# A nanobody against a DUF5678 domain-containing protein

The target was a DUF5678 domain-containing protein from unclassified Candidatus Altiarchaeales.

Target sequence: MEKTQKWREVMSKYVPEDFRYREYEGGYAVIIDKDVKFVPKDGDVVGTLEKIRSECPEKIPKLIKLHRG

Starting nanobody, numbered sequentially along the chain: QVQLQESGGGLVQAGGSLRLSCAASGRTFSRYSMGWFRQAPGKEREFVATINPSGSSTYYTDSVKGRFTISRDNAKNTVYLQMNSLKPDDTAVYYCAAANGYALYGGRESLYDYWGQGTQVTVSS

Computed backbone of the complex, before any changes:
Amino acid sequence: MEKTQKWREVMSKYVPEDFRYREYEGGYAVIIDKDVKFVPKDGDVVGTLEKIRSECPEKIPKLIKLHRG
Amino acid sequence: QVQLQESGGGLVQAGGSLRLSCAASGRTFSRYSMGWFRQAPGKEREFVATINPSGSSTYYTDSVKGRFTISRDNAKNTVYLQMNSLKPDDTAVYYCAAANGYALYGGRESLYDYWGQGTQVTVSS
């Protein structure tokens, strides 16, 4: 309950309120500046972060777990 | 998976216009951020323009701002690039790309999951 409300509140700063997370729940959001990349449940979050690091080594992405309610 | 196919490329004289189209397969097109990238001979692929899923936000690289317009029609699963005032420096293969997410500052190729095969644009003097 609290985990679900916490990440939704954080995500509301980056995506519209009518955005449907359904297919991404259980996965991650990777945030760089205002850009949001989704990684589905059991997706390769480490590989995603490595690609971002190699492209933008000076940026530190924010990683948000999209806990299922 | 989404499959992307660009069309509308060709040969055009400097000062002319072209409209590129990118048709997407799949039922989830409206959830993707869409982008256009281009690659000139001997250069790395570079960002051109991006549009968020609803079409409410766009972002352009500086060299095309004011000349190119990205748009989308979610009912037709299609994204467009209207290119006006074309210059020889715009000559490149243009690629359509799709991302799971909101890619507002689109210059990061790593955010894009799916890519088309490209369409050639050649601008003659």

All structures and effects on binding described here were computed, and none has been tested by experiment.

## 1. Tyr102→Gly

Replacing Tyr102 with glycine in the binder's CDR3 loop was predicted to be harmless, leaving the design about level with the starting nanobody. The tyrosine had rested against target Val15, Pro16 and Phe19, while its backbone formed a hydrogen bond with that of target Val36. With glycine the binder shifted, and the backbone paired with target Phe38 instead.

Binder Leu104 now reached target Val15, which may have partly made up for the missing ring. The starting nanobody remained the reference, the design on which the next replacement was made and against which it was judged.

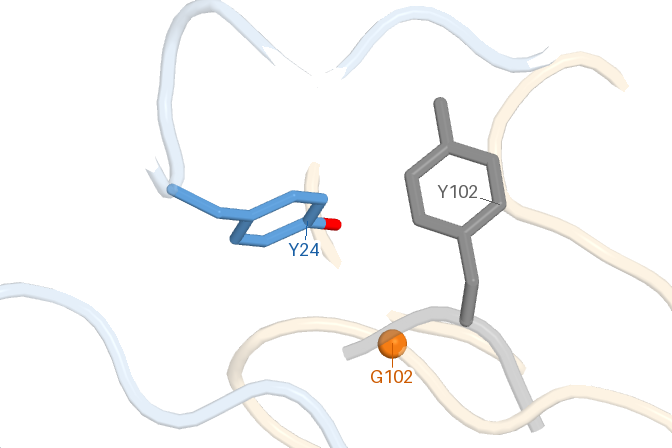
Tyr102→Gly near target Tyr24, with the old binder laid onto the new pose, the old side chain in gray, the new residue in orange and the target in blue. Each close-up shows one of several predicted models, with close polar atoms joined by dashes; the text counts only contacts that most of the models share.

## 2. Tyr102→Glu and Gly106→Asn

Tyr102→Glu together with Gly106→Asn came out behind in the prediction. The variant could not be placed reliably on the target, so its contacts were unknown. Glutamate would have brought a charge to the nonpolar patch of target Val15, Pro16 and Phe19, and asparagine would have added bulk where glycine had only grazed target Asp35. Since the ring at 102 had been dispensable, the added groups were likelier causes than its loss. Neither was kept.

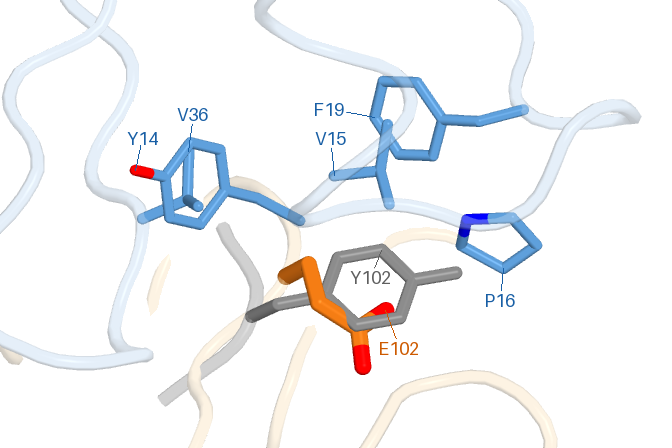
Tyr102→Glu laid onto the reference pose, with target Tyr14, Val15, Pro16, Phe19 and Val36.

## 3. Gly106→Gln and Asp113→Ser

The variant carrying Gly106→Gln and Asp113→Ser was predicted to bind worse and was set aside. No dependable model of the complex emerged. Binder Asp113 had formed a salt bridge with target Lys37, which a neutral serine could not reproduce. Glutamine, meanwhile, may have crowded the loop near target Asp35 or restricted a backbone shape that glycine allowed. The two effects could not be separated.

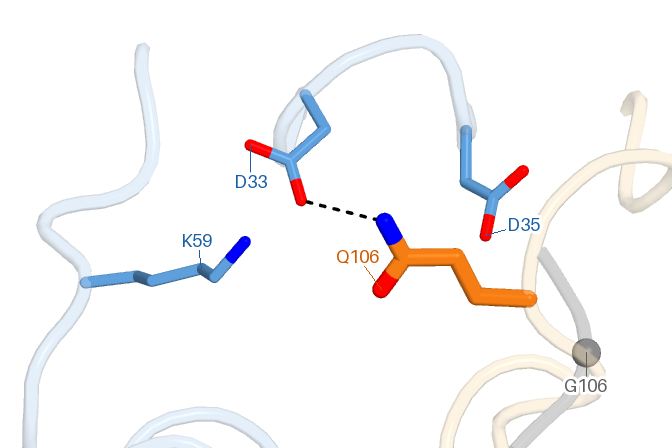
Gly106→Gln with target Asp33, Asp35 and Lys59.

## 4. Gly101→Arg and Gly107→Lys

Combining Gly101→Arg with Gly107→Lys was predicted to be harmful, and the reference was unchanged. Both CDR3 glycines had made only slight contact, Gly101 with target Val36 and Phe38, and Gly107 with target Glu55. The variant's position on the target was uncertain. Although the target offered acidic partners, long basic side chains may have been hard to fit at one or both sites without reshaping the loop.

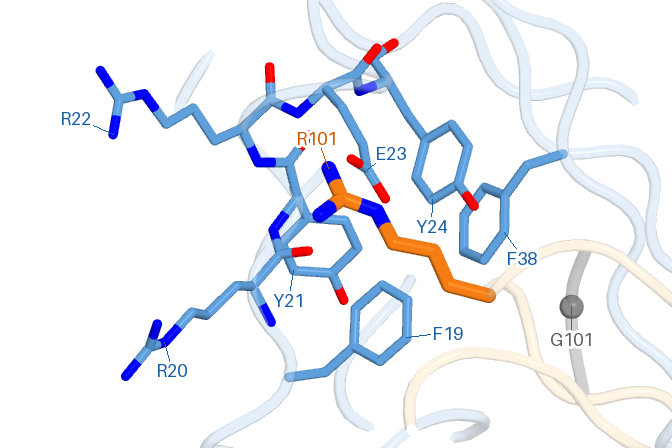
Gly101→Arg laid onto the reference pose, with target Phe19 through Tyr24 and Phe38.

## 5. Leu104→Tyr and Leu111→Asp

With Leu104→Tyr and Leu111→Asp, the design fell behind in the prediction and was discarded. Binder Leu104 had leaned on target Lys34. Leu111 had lain against target Asp35 and Lys37, with a backbone hydrogen bond to the lysine.

The variant gave no trustworthy pose. Aspartate at 111 would have removed nonpolar surface and placed a negative charge beside target Asp35, a plausible penalty, though the larger ring at 104 could also have contributed.

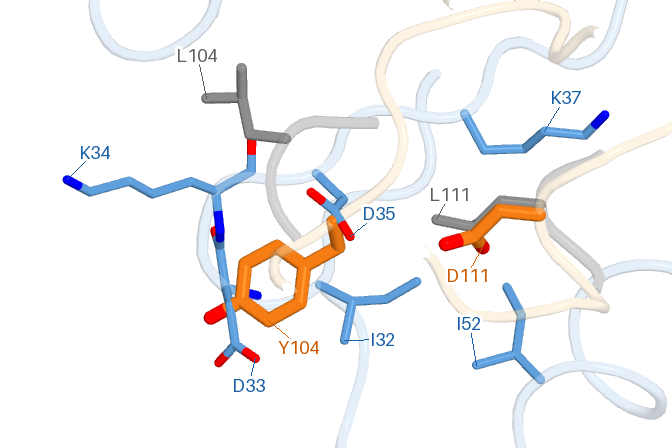
Leu111→Asp and Leu104→Tyr laid onto the reference pose, with target Ile32, Asp33, Lys34, Asp35, Lys37 and Ile52.

## 6. Tyr105→Phe

Tyr105→Phe was predicted to bind worse and was not retained. The tyrosine had packed against target Lys34 and made a hydrogen bond through its backbone to target Asp35. Phenylalanine could in principle have done both, yet the complex was no longer modeled with confidence. A polar tip may have suited these charged surroundings better than a bare ring, but the contacts themselves did not explain the result.

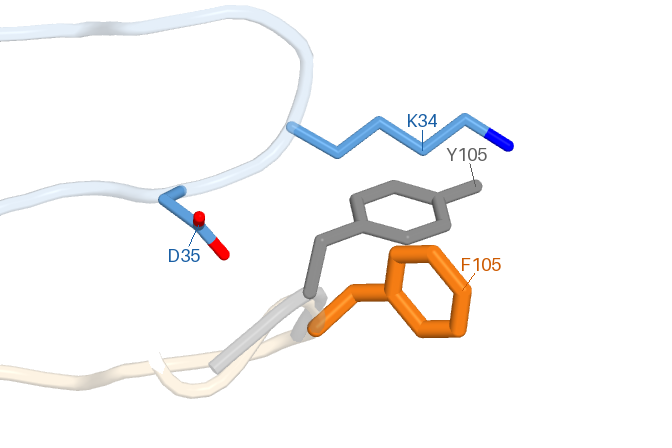
Tyr105→Phe with target Lys34 and Asp35.

## 7. Gly101→Lys

On its own, Gly101→Lys was predicted to be harmful, so glycine stayed. As in step 4, a long basic residue here left the binder without a well-defined position. Gly101 lay between binder Asn100 and Tyr102, whose backbones were hydrogen-bonded to the target strand at Phe38 and Val36. Its small size or flexibility may have made that pairing possible, even though it hardly touched the target itself.

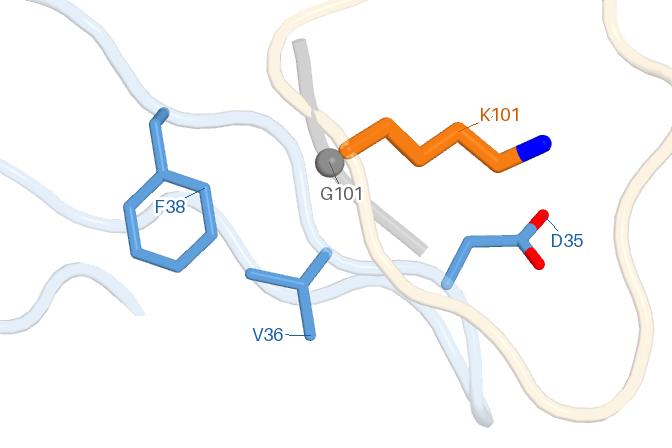
Gly101→Lys with target Asp35, Val36 and Phe38.

## 8. Asp113→Tyr

The single replacement Asp113→Tyr came out behind in the prediction and was dropped. It removed the carboxylate that had paired with target Lys37, and the resulting pose was too uncertain to interpret. Both a small neutral residue, in step 3, and now a large one had appeared in poorer designs. That pattern suggested that the negative charge mattered at this position.

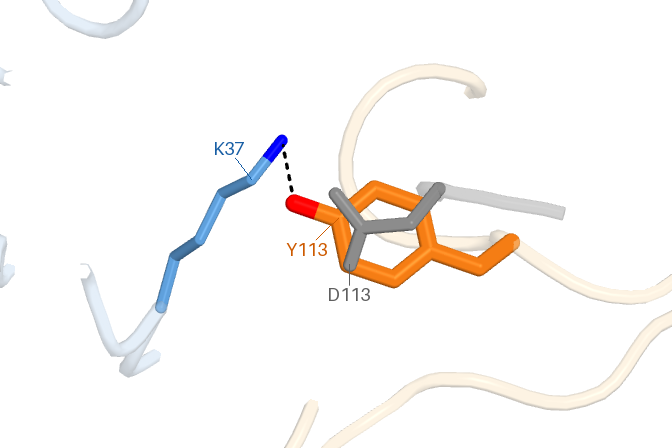
Asp113→Tyr with target Lys37.

## 9. Tyr105→Arg

Tyr105→Arg was predicted to bind far better and became the new reference. Arginine preserved the backbone hydrogen bond to target Asp35 and added a salt bridge to the same residue, while giving up the tyrosine's packing on target Lys34. Elsewhere, binder Arg31 in CDR1 no longer sat close to the like charge of target Arg20, and some packing by binder Arg108 and Leu111 was lost.

Charge complementarity with the acidic edge of the target strand was the likely source of the gain. It also fitted step 6, in which making this position less polar had the opposite effect.

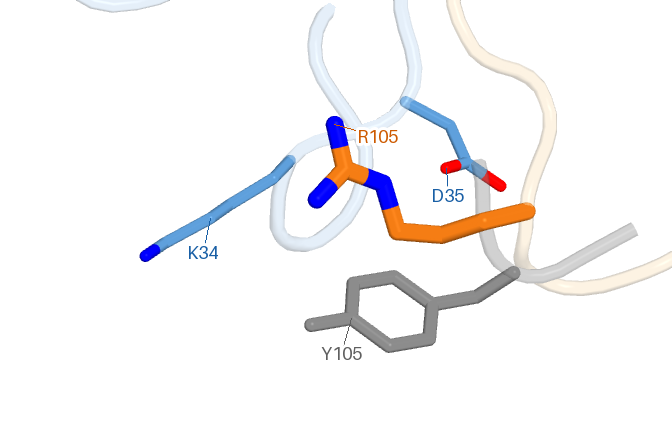
Tyr105→Arg with target Lys34 and Asp35.

## 10. Ala103→Leu and Ser110→Ala

The pair Ala103→Leu and Ser110→Ala came out ahead in the prediction, and both were carried forward. Binder Ala103 had only brushed target Lys34 and Asp35, whereas leucine packed against target Lys37, whose long aliphatic stem can serve as a nonpolar surface. Ser110 had formed a hydrogen bond with target Glu55. Alanine nestled against Lys51, Ile52 and Glu55 of the target helix and bonded to Glu55 through its backbone.

The whole binder also shifted. Its CDR2 residues Ser54 and Ser56 gained hydrogen bonds to target Asp18, and its Tyr102 came to rest on target Tyr24. Binder Asn100 lost its contacts with that tyrosine, and Arg31 its packing on target Glu23. The benefit could have come from either replacement or from the rearrangement they accompanied.

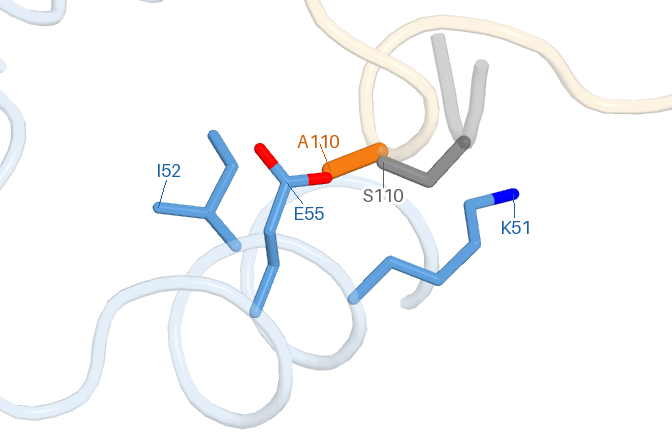
Ser110→Ala with target Lys51, Ile52 and Glu55.

## 11. Asn100→Leu and Leu104→Ile

Asn100→Leu with Leu104→Ile was predicted to be helpful, and this variant became the reference. After the preceding shift, binder Asn100 had been left in only marginal contact with target Lys37, Phe38, Pro40 and Gly43. Leucine packed on Pro40, matching one nonpolar surface with another.

At 104, isoleucine kept the backbone pairing and side-chain contact with target Val36, but exchanged target Tyr14 for Phe38. Residues branched at the β-carbon favor extended backbones, which may have suited pairing with a strand. Binder Tyr102 also gained a backbone hydrogen bond to target Tyr24, while Arg105 stopped packing on target Asp35. Neither replacement was tested alone.

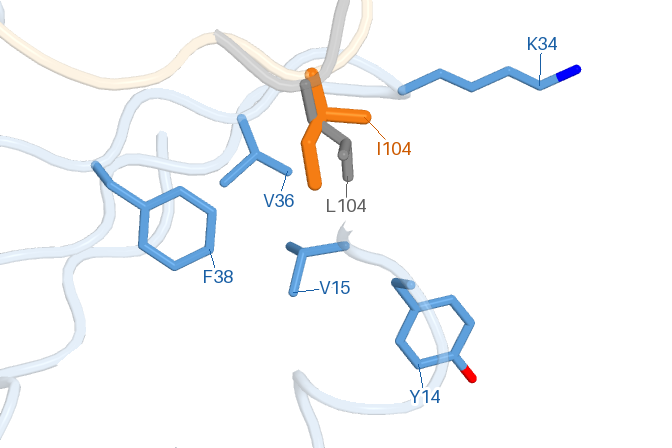
Leu104→Ile with target Tyr14, Val15, Lys34, Val36 and Phe38.

## 12. Leu111→Gly

Leu111→Gly was predicted to bind far worse, and leucine was kept. The backbone hydrogen bond to target Lys37 survived, but the packing against target Asp35 and Lys37 vanished with the side chain. More distant hydrogen bonds also disappeared, from binder Ser54 and Ser56 to target Asp18 and from binder Tyr102 to target Tyr24. The leucine thus seemed to steady the pose as a whole, something its backbone alone could not do.

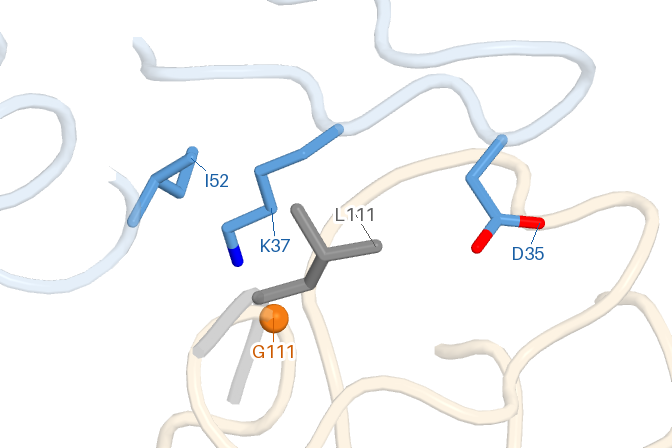
Leu111→Gly with target Asp35, Lys37 and Ile52.

## 13. Leu100→Met and Ala110→Val

Together, Leu100→Met and Ala110→Val came out far behind in the prediction and were rejected. Methionine still packed on target Pro40. Valine touched the same helix residues as alanine and also target Cys56, but lost the backbone hydrogen bond to target Glu55. The binder also lost the salt bridge from Arg31 to target Glu23 and the hydrogen bonds from Ser54 to target Asp18 and from Tyr102 to target Tyr24.

A branched residue at 110 may have held the loop away from the helix despite touching more of it. A contribution from methionine could not be excluded.

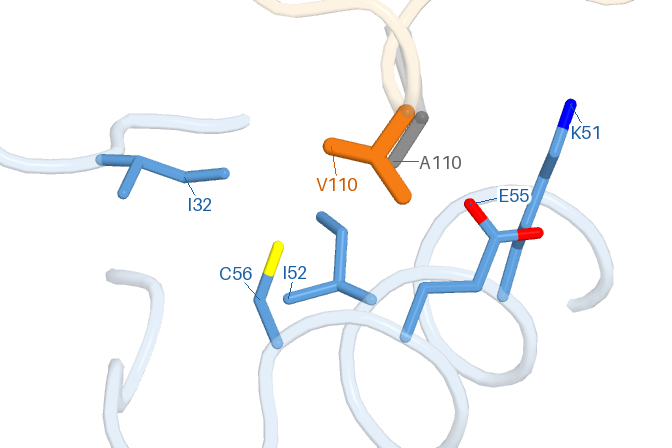
Ala110→Val with target Ile32, Lys51, Ile52, Glu55 and Cys56.

## 14. Gly107→Thr

Gly107→Thr was predicted to be harmless but offered no clear gain, so the reference stood. Threonine kept the glycine's backbone hydrogen bond to target Asp35 and added another through its hydroxyl. Around that same aspartate, binder Arg105 formed a salt bridge, which the reference by then lacked, and Arg108 gained a backbone hydrogen bond. Arg108 lost its packing there, however, and Gly106 lost its hydrogen bond. The loop appeared mainly to have redistributed its contacts around one carboxylate.

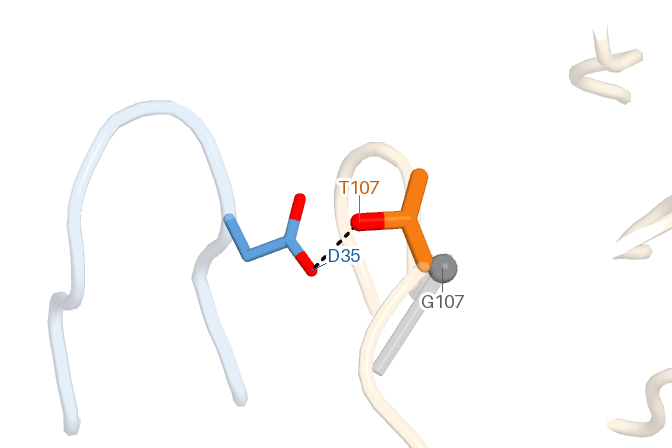
Gly107→Thr with target Asp35.

## 15. Glu109→Thr and Ala110→Ser

Glu109→Thr and Ala110→Ser left predicted binding about unchanged and were not adopted. Both original residues had bonded to target Glu55 through their backbones, and both replacements did so through their hydroxyls. Serine preserved the packing on target Lys51, Ile52 and Glu55, while binder Arg108 lost its salt bridge to Glu55. Set beside step 13, this suggested that small size mattered more at 110 than polarity.

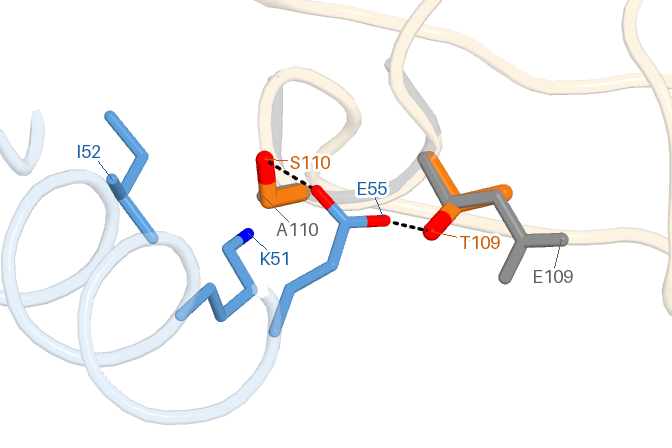
Ala110→Ser and Glu109→Thr with target Lys51, Ile52 and Glu55.

## 16. Leu100→Pro and Leu111→Val

The design with Leu100→Pro and Leu111→Val was predicted to bind far worse, and both leucines stayed. Proline made a backbone hydrogen bond with target Phe38 but no longer packed on target Pro40. The shorter valine retained both kinds of contact with target Lys37 but did not reach Asp35.

Binder Tyr102 gained contacts with target Val15 and Val36, and Arg31 packed on target Glu23. Against that, Arg31 lost its salt bridge to target Asp42, and both CDR2 serines lost target Asp18. The latter loss echoed step 12 and pointed to the shortening at 111, although proline's rigidity may also have played a part.

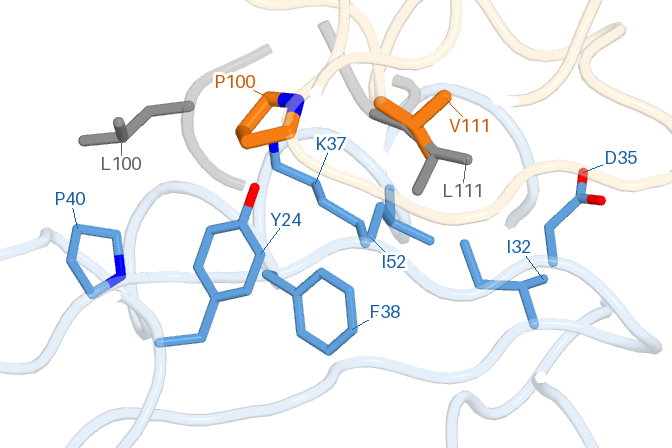
Leu100→Pro and Leu111→Val with target Tyr24, Ile32, Asp35, Lys37, Phe38, Pro40 and Ile52.

## 17. Tyr102→Arg and Tyr112→Ile

Tyr102→Arg combined with Tyr112→Ile was predicted to be strongly harmful and was not kept. Arginine still lay against target Phe19, Tyr24 and Phe38 and paired with the Phe38 backbone, but lost the packing on target Pro16 and the hydrogen bond to Tyr24. Isoleucine preserved the backbone hydrogen bond from position 112 to target Lys51.

Binder Ile104 gained contact with target Phe19, but the links from Arg31 to target Glu23 and from both CDR2 serines to target Asp18 were broken. As in step 2, a charge may have been poorly suited to the largely nonpolar patch facing 102, though the change at 112 could equally have disturbed the loop.

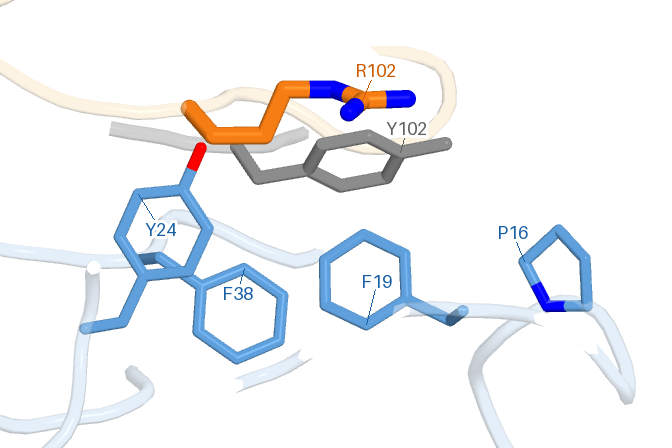
Tyr102→Arg with target Pro16, Phe19, Tyr24 and Phe38.

## The resulting design and what the target favors

The best design was the reference established in step 11, carrying Asn100→Leu, Ala103→Leu, Leu104→Ile, Tyr105→Arg and Ser110→Ala. It was predicted to bind far better than the starting nanobody, with a confidently modeled interface.

Final nanobody: QVQLQESGGGLVQAGGSLRLSCAASGRTFSRYSMGWFRQAPGKEREFVATINPSGSSTYYTDSVKGRFTISRDNAKNTVYLQMNSLKPDDTAVYYCAAALGYLIRGGREALYDYWGQGTQVTVSS

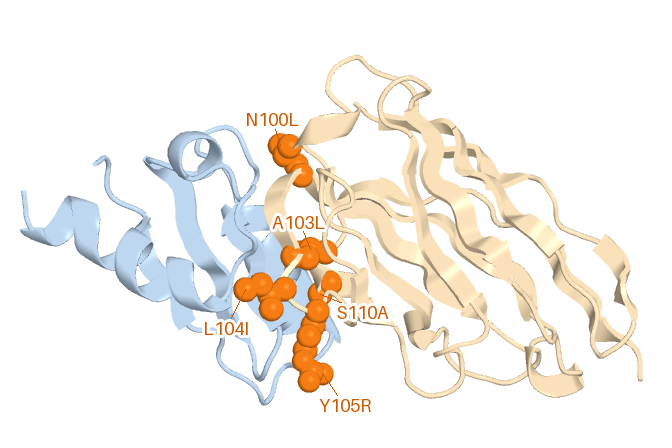
The final complex, with the target in pale blue, the binder in pale orange and the side chains that differ from the start as orange spheres.

The predictions favored a CDR3 that paired its backbone with the target strand at Val36 and Phe38 and covered the neighboring surface with nonpolar groups. Binder Leu100 met target Pro40, Leu103 met Lys37, and Ile104 met Val36 and Phe38, although each arrived as half of a pair. Binder Tyr102 covered target Pro16, Phe19, Tyr24 and Phe38. The clearest need for packing was at 111, where every departure from leucine appeared in a design predicted to bind worse.

Around this core, the models favored complementary charges. Binder Arg108 engaged target Asp33, Asp35 and Glu55, and binder Asp113 engaged target Lys37 and Lys51. Arginine at 105 gave the one large predicted gain from a single replacement, although in the final model it lay against target Lys34 without its earlier salt bridge to Asp35. Outside CDR3, binder Arg31 paired with target Glu23 and Asp42, and Ser54 and Ser56 bonded to target Asp18. At least one of those serine bonds was lost in every variant that fell far behind.

The predictions also favored small residues at certain binder positions: glycine at 101 and probably 106, glycine or threonine at 107, and alanine or serine at 110 against the target helix. They argued against a long basic residue at 101, phenylalanine at 105, a shorter side chain at 111 and loss of the acid at 113. Less certainly, since the evidence came from paired replacements, they also argued against a charge at 102 and a branched side chain at 110.